The target is Prp from Urinicoccus massiliensis, a cysteine protease involved in processing a ribosomal protein.

Target sequence: MIQIDVYDVEGILTGFKAKGHAGNNQGEYDLVCAAVSILTQTCVESLHQVAGLAEKDIPYQMEDGFLSVKIDPATAEDKTIQIIFQTMVCGLEMIEKTARPYLKITGGKKC

The site is mostly helical. One target helix runs from L31 past I38 and T42 to Q49, and a second offers a largely hydrophobic face from I83 to I95. Beside them lie loops and strands around G20 and G65.

The starting design is a 67-residue minibinder. Its N-terminal loop reaches toward G65 of the target, and its two helices lie against the target's helices.

Starting sequence: MFSLVFSVSPKVAKKYKKLEKKVKKKLKKAAKKASKADDDDELHDLVLDFFKEVIKLVMDLLKENLH

A model of the two together, with the target as the first chain:
């Protein structure tokens, strides 16, 4: 099961932590992993390439089966950044509904 | 930096690489448009439309293979 914790400070989305079990080569599980990877990575890349944050202002940690991003709350108040986070969460919630046994999302506010 | 966060089978890895390519192209286009946006409303619409396209690609992948 992939677990995603969405971070917020008083309703301002500031980041997320995505964690899953490596080595489960179940066909459907692997597809969900790929889908989650695309959405979460697109979010991180969009913070830099679309919202214009410098890479030093996007601290992330990535290991096998783990990705974590946390943006300073004052920086995250920017509306473009909020749209990036909010739309990623909406996409992840759509995946969760489609693949419920493989993905669980906690925290954050939804579409 | 579109790395797979999770280990997956070779067949799924191939599907991921194809999807990654499409998303990278769309991201480059969105970033170029964002740098030229005249106001905040135009910028926010570009971001929404970009992510809607990405979500569609992701959901199409799942629907084709979870059917």
């Amino acid at each position: 099961m992939i677990q995603i914790d969405v971070y917020d400070v008083e309703g301002i989305l500031t980041g997320f932590k995505a964690k899953g079990h490596a080595g489960n080569n179940q066909g459907e599980y692997d597809l969900v992993c790929a889908a989650v990877s695309i959405l979460t990575q697109t979010c991180v890349e969009s913070l830099h390439q679309v919202a214009g944050l410098a890479e030093k202002d996007i601290p992330y940690q990535m290991e096998d089966g783990f990705l974590s991003v946390k943006i300073d709350p004052a920086t995250a108040e920017d509306k473009t950044i909020q749209i990036i986070f909010q739309t990623m969460v909406c996409g992840l919630e759509m995946i969760e509904k489609t693949a419920r046994p493989y993905l669980k999302i906690t925290g954050g506010k939804k579409c | 930096m579109f790395s797979l966060v999770f280990s997956v089978s070779p067949k799924v890895a191939k599907k991921y690489k194809k999807l990654e390519k499409k998303v990278k192209k769309k991201l480059k286009k969105a970033a170029k448009k964002a740098s030229k946006a005249d106001d905040d409303d135009e910028l926010h619409d570009l971001v929404l439309d970009f992510f809607k396209e990405v979500i569609k690609l992701v959901m199409d992948l799942l629907k084709e293979n979870l059917h």

Every structure here, and every effect of a sequence change, comes from computation rather than measurement.

## Mutant 1: V5I+A31S+L43K

Against the target, V5I+A31S+L43K is predicted to perform on a par with the running best, which is the starting design. In the binder's loop, I5 repeats valine's contacts with the target's S37, G65, F66 and L67. S31 adds a hydrogen bond to the backbone of the target's Q49, and K43 rests against its T80 as leucine does. The extra bond brings no evident net gain, and the replacements are set aside.

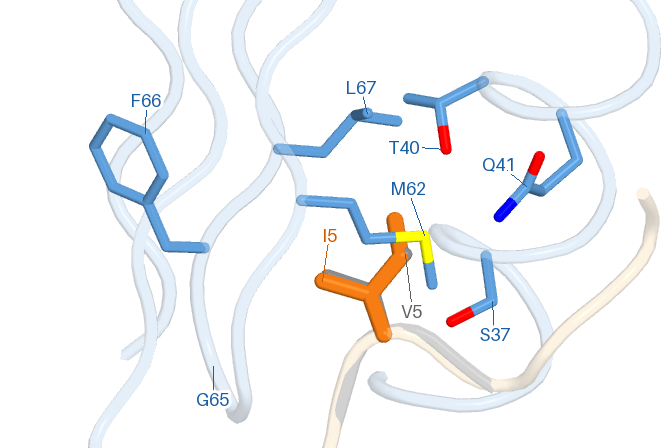
V5I near the target's S37, G65, F66 and L67, with the old side chain gray, the new one orange and target residues blue. The close-ups each come from a single predicted structure, whose polar contacts are dashed; the text counts only contacts that most of the models share.

## Mutant 2: H44A

The H44A variant is expected to bind about as well as the running best. Histidine, on the binder's second helix, contacts the target's K79, T80 and I83 and hydrogen-bonds to T80. Alanine only grazes K79 and I83, but the binder's D41 gains a salt bridge to K79, which may compensate. The running best stands.

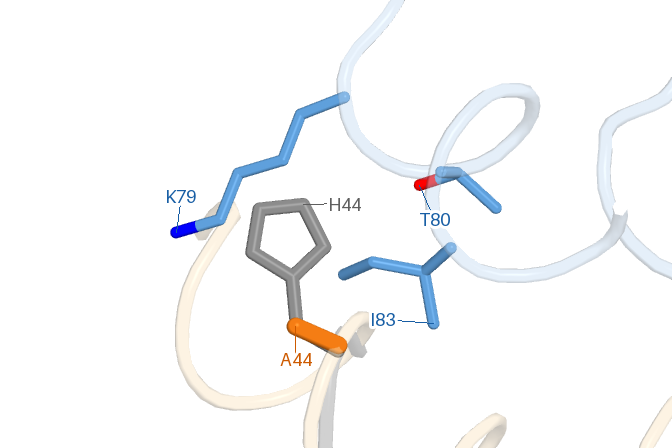
H44A beside the target's K79, T80 and I83.

## Mutant 3: V47A

With V47A, the modelled interaction is undisturbed. One turn further along the same helix, the smaller side chain trades the target's I83 for I84. The binder's D41 again pairs with K79, while its D40 comes close to the like-charged D78 of the target. This end of the helix seems able to resettle, and V47 stays.

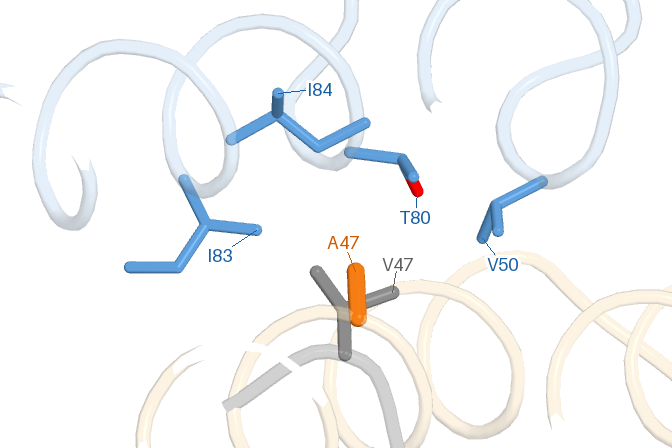
V47A with the target's V50, T80, I83 and I84.

## Mutant 4: L4P+V5I+S9N

Predicted binding by L4P+V5I+S9N resembles that of the running best. Proline gives up leucine's contact with the target's A34 and only brushes S37 and Q41. I5 keeps its backbone hydrogen bonds to the target's S37 and G65, and asparagine, polar like serine, preserves the bonds to D30. The loop's anchoring is largely unchanged, and nothing is carried forward.

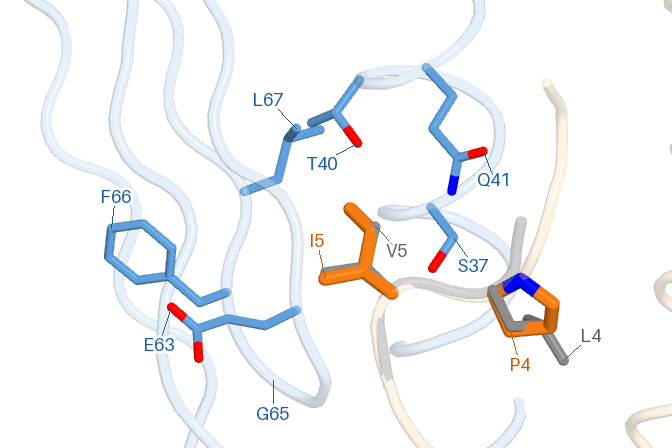
L4P and V5I near the target's S37, Q41, G65 and F66.

## Mutant 5: L27Y+L43V+I55Y

L27Y+L43V+I55Y is predicted to perform far worse than the running best, and is dropped. Y27 actually broadens its contacts, reaching the target's S46 and V50 and hydrogen-bonding to the E45 backbone. On the binder's second helix, however, V43 nearly loses the target's T80, and Y55 keeps M94 but leaves G91. A surface glycine lets a partner helix come close, so a bulky ring there may force the helices apart. With three replacements, the cause stays uncertain.

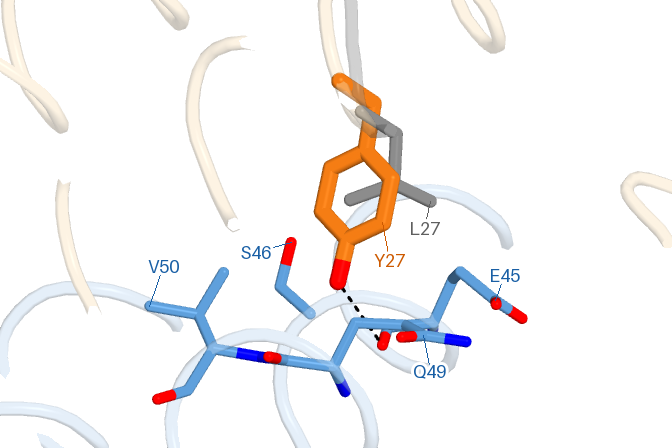
L27Y alongside the target's E45, S46, Q49 and V50.

## Mutant 6: L4Y+L48F+L62E

The L4Y+L48F+L62E variant is expected to bind far less avidly than the running best, and is discarded. Y4 loses the target's A34, and F48 makes only glancing contact with I83 and T87. The binder's L62 fills a hydrophobic patch formed by the target's L31, V32, A35 and I95. Glutamate retains only I95 and hydrogen-bonds to T98. Putting a charge on this patch is a plausible cost, though it is not tested alone.

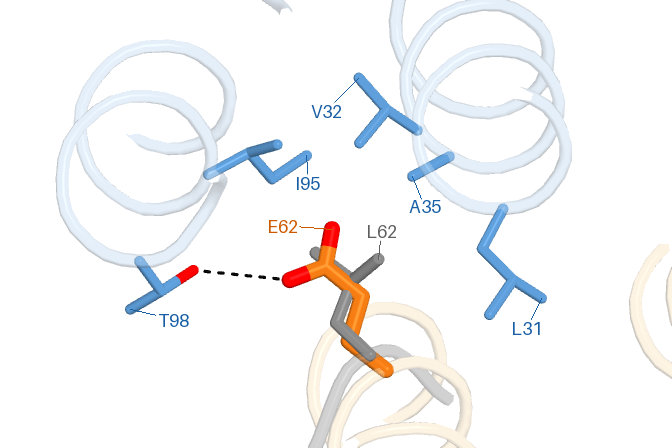
L62E among the target's L31, V32, A35, I95 and T98.

## Mutant 7: V5I

V5I alone leaves the predicted interaction undisturbed. Isoleucine is beta-branched like valine and sits against the same target residues, S37, G65, F66 and L67. The hydrogen bonds here use the binder's backbone, so an extra methyl group would be expected to matter little to them. The running best is unchanged.

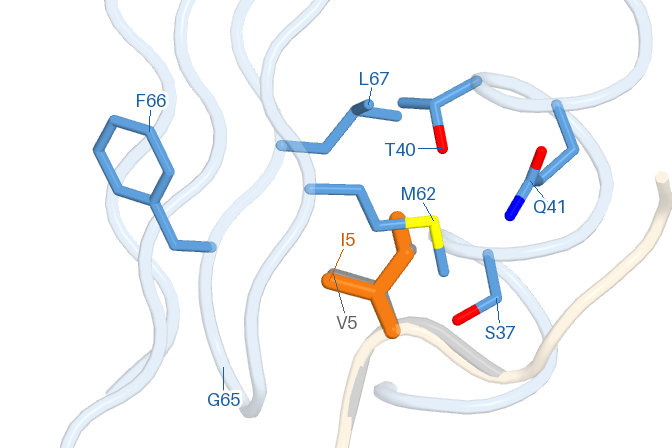
V5I surrounded by the target's S37, G65, F66 and L67.

## Mutant 8: S9P+H44A+F51M

Computed binding by S9P+H44A+F51M resembles that of the running best. Proline cannot donate hydrogen bonds and simply leans on the target's D30, while A44 is again accompanied by the binder's D41 pairing with K79. F51 spans both target helices, touching T42, C43, S46, I84 and T87, whereas the flexible methionine settles against T87 and M88. This may swap one workable hydrophobic fit for another. The set is not kept.

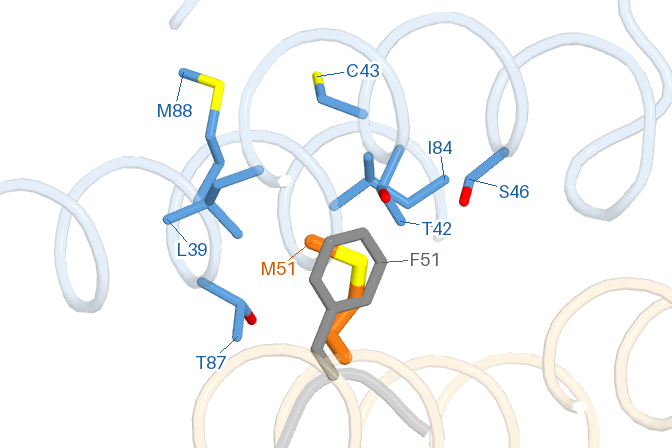
F51M with the target's T42, C43, S46, I84, T87 and M88.

## Mutant 9: F2M+F6M+S7T

Against the target, F2M+F6M+S7T is expected to perform on a par with the running best, which stays in place. M2 exchanges the ring's contacts with the target's Q41, T42 and E45 for a backbone hydrogen bond to Q41. M6 largely withdraws from the pocket around the target's G20 and C33, and position 7 remains peripheral. New contacts from the binder's first helix to I38 and Q41 may offset these surprisingly cheap losses.

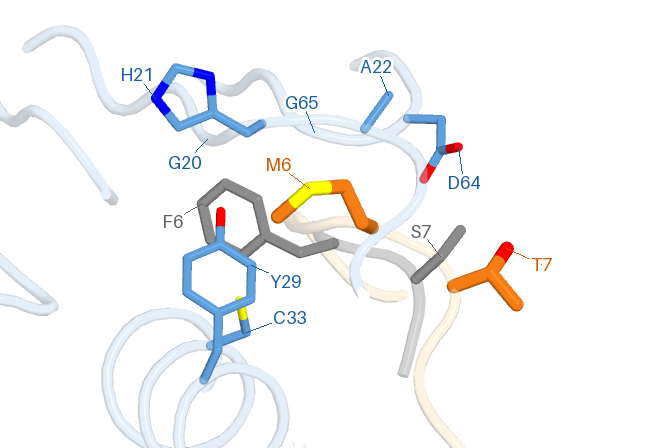
F6M and S7T near the target's G20, A22, C33, D64 and G65.

## Mutant 10: L4P

The L4P variant is predicted to bind about as well as the running best, and is not adopted. As in mutant 4, contact with the target's A34 gives way to a light touch on S37 and Q41, and here the binder's F6 also reaches A18. Leucine's contact appears dispensable, and the loop accepts proline's restricted backbone.

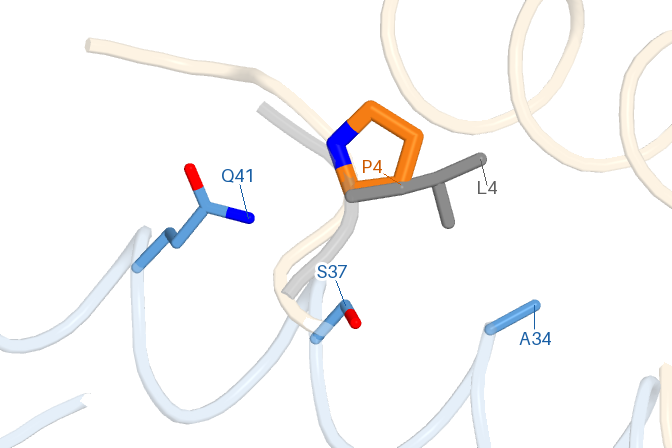
L4P next to the target's A34, S37 and Q41.

## Mutant 11: F2W

With F2W, the predicted interaction is undisturbed. Tryptophan covers the same target residues as phenylalanine, Q41, T42 and E45, and the binder's S7 gains a backbone hydrogen bond to the target's D64. There seems to be room for a larger ring but little reward for it, so F2 remains.

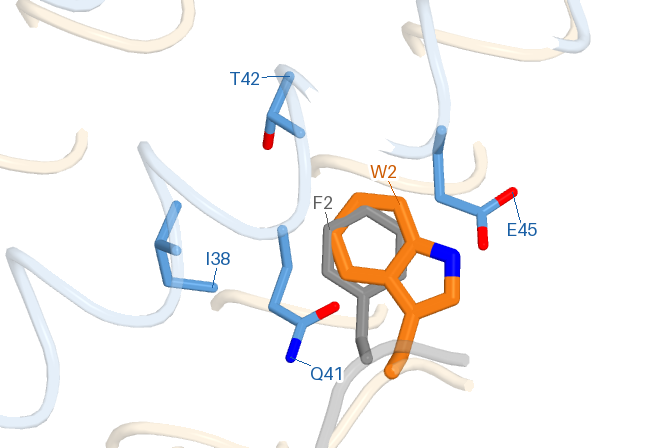
F2W against the target's I38, Q41, T42 and E45.

## Mutant 12: F6N+F51R+L61I

Predicted binding by F6N+F51R+L61I trails far behind that of the running best, and the mutant is rejected. The binder cannot be placed reliably, so there are no new contacts to read. Asparagine replaces the ring near the target's C33, arginine brings a charge between the target's helices, and isoleucine alters a side chain touching its L31. Positions 6 and 51 have both tolerated methionine, so polarity at either is a reasonable suspect.

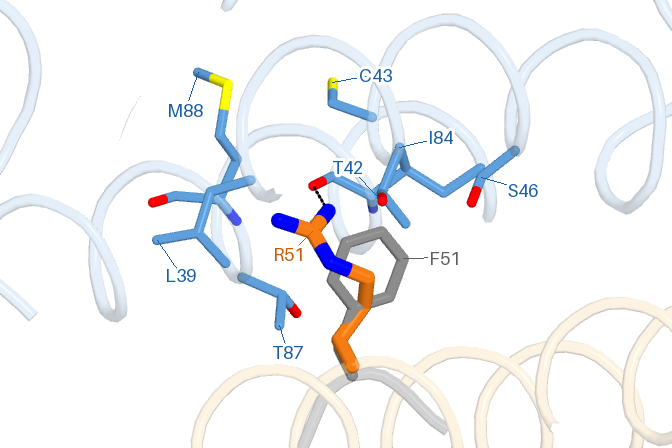
F51R with the target's L39, T42, C43, I84, T87 and M88.

## Mutant 13: S7M+F50W+L62F

S7M+F50W+L62F is predicted to perform far worse than the running best, and goes no further. M7 stays peripheral, W50 keeps the target's T42 and adds a hydrogen bond to S46, and F62 touches the same patch as leucine. These contacts do not explain the drop. Elsewhere, the binder's L48, F51 and M59 lose the target's I83, S46 and I95 respectively, hinting that larger rings disturb the seating of the second helix.

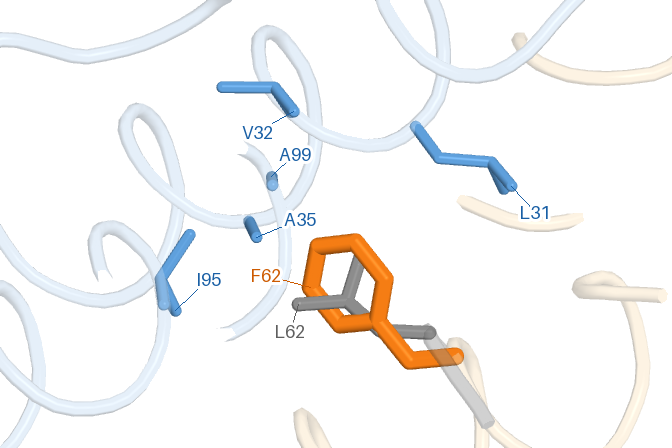
L62F among the target's L31, V32, A35, I95 and A99.

## Mutant 14: L4P+V5I+F51M

The L4P+V5I+F51M variant is predicted to bind more avidly than the running best, and takes its place with all three replacements. P4 lightly touches the target's S37, Q41 and M62, I5 preserves the loop's backbone bonds, and M51 again moves to the target's T87 and M88. Each replacement has already appeared in a mutant with no clear gain. The benefit may therefore depend on combining a stiffer loop with a more adaptable helix contact, and no single replacement can claim it.

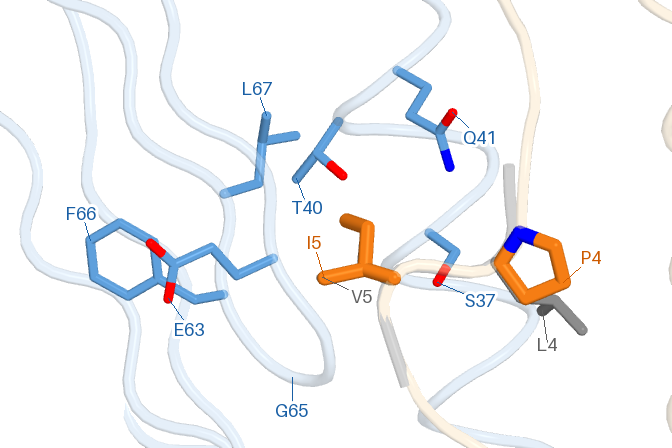
L4P and V5I beside the target's S37, Q41, G65, F66 and L67.

## Mutant 15: E20A

E20A reinforces the predicted interaction, and this mutant becomes the running best. Both glutamate and alanine, on the binder's first helix, only skim the target's I38, so direct contact does not explain the gain. Alanine favors helices and removes a charge near a hydrophobic side chain, either of which might help. The loop also shifts, with the binder's F6 trading the target's K19 and G65 for H21 and A22.

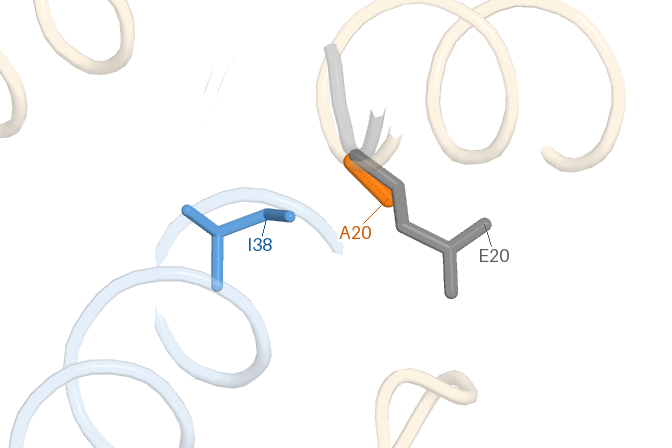
E20A near the target's I38.

## Mutant 16: V23L+L43E+L62P

Computed binding by V23L+L43E+L62P falls far short of the running best, so none of these is kept. L23 loosens valine's contact with the target's T42, while E43 gains a hydrogen bond to T80. P62 retains only A35 of the target's hydrophobic patch, and proline can also distort a helix. Every replacement of the binder's L62 has come with a large predicted loss, though always alongside other changes.

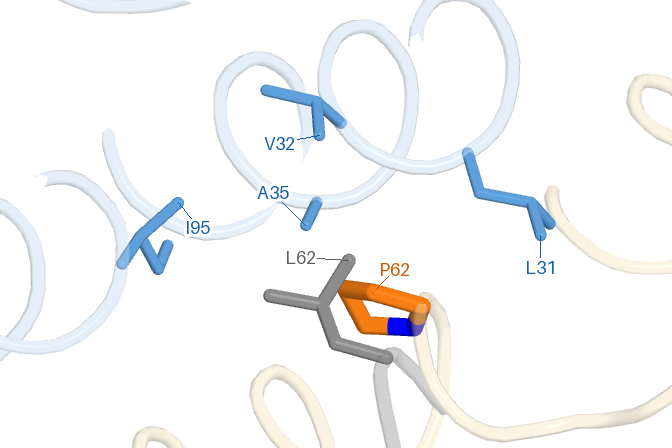
L62P facing the target's L31, V32, A35 and I95.

## Mutant 17: H44A+V47A+F50N

Against the target, H44A+V47A+F50N is predicted to perform on a par with the running best, which stands. A44 keeps the target's K79 and makes a backbone hydrogen bond to T80, A47 retains only I84, and N50 nearly lets go of T42. The binder's D41 pairs with K79 once more, and its L43 meets the target's V50 and T80. Neighbors seem able to cover for smaller side chains here.

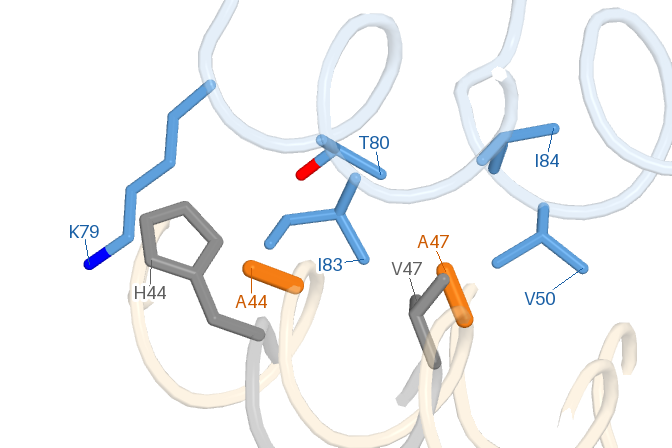
H44A and V47A with the target's V50, K79, T80, I83 and I84.

## Mutant 18: D41E

The D41E variant is expected to bind about as well as the running best, and is not retained. Neither acid makes a lasting contact with the target. The salt bridge to the target's K79 has appeared only with alanine at binder position 44 or 47, and lengthening the side chain does not reproduce it.

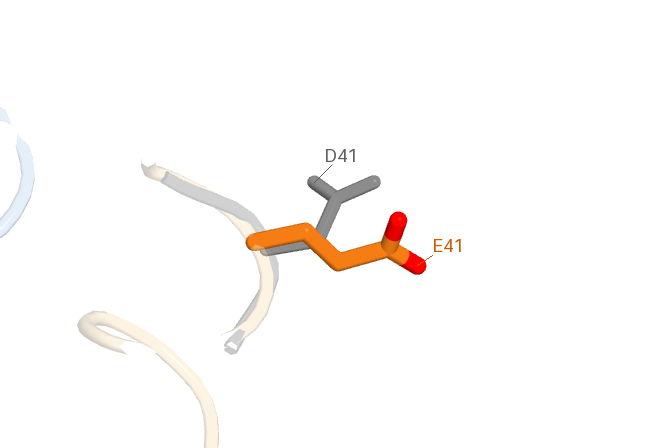
D41E, with no target residue close enough to be drawn.

## Mutant 19: S3H

With S3H, the modelled interaction is undisturbed. Histidine keeps the backbone hydrogen bond to the target's Q41 and adds contact with its M62, while the binder's M1 loses a backbone bond to E45. These changes may roughly cancel, and S3 stays.

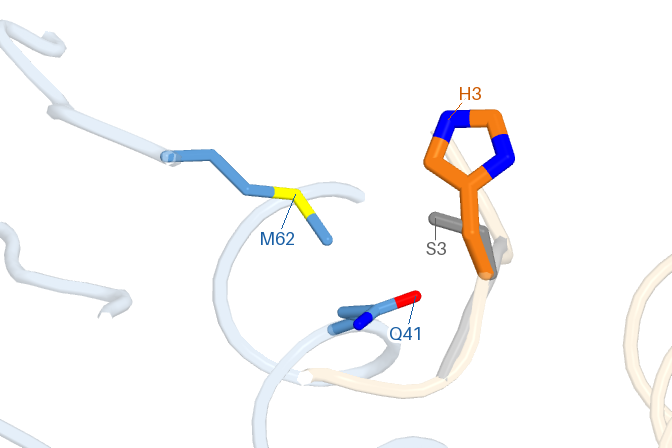
S3H beside the target's Q41 and M62.

## What the target wants

The best design overall is mutant 15, which carries L4P+V5I+E20A+F51M and is predicted to bind better than the starting design, with a confidently modelled interface.

Final sequence: MFSPIFSVSPKVAKKYKKLAKKVKKKLKKAAKKASKADDDDELHDLVLDFMKEVIKLVMDLLKENLH

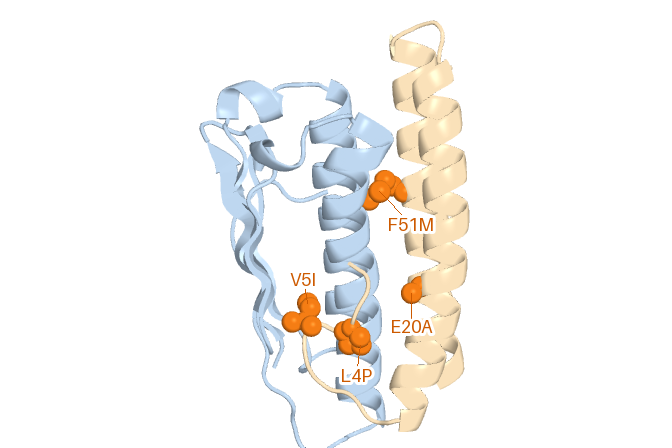
The final complex, with the target pale blue, the binder pale orange and the side chains that differ from the start as orange spheres.

The predictions favor a binder loop whose backbone hydrogen-bonds to the target's Q41, S37 and G65, with valine or isoleucine at position 5 and hydrophobic side chains at 2 and 6. Proline suits position 4 in combination with I5 and M51. On the first helix, Y16 and L19 cover the target's I38, and alanine is preferred to glutamate at 20.

On the binder's second helix, the predictions favor a hydrophobic face of moderate bulk: methionine at 51 against the target's T87 and M88, isoleucine at 55 over G91, V58 and M59 against I95, and leucine at 62 on the patch around V32 and A35. Positions 44, 47 and 50 tolerate smaller side chains, and added hydrogen bonds do not reliably help.

The changes to avoid are a strongly polar residue at binder position 6, a charge at 51 or 62, a large ring at 55 or 62, and proline at 62. Each warning is an inference from mutants carrying several replacements, but together they suggest keeping the central contacts nonpolar and closely fitted.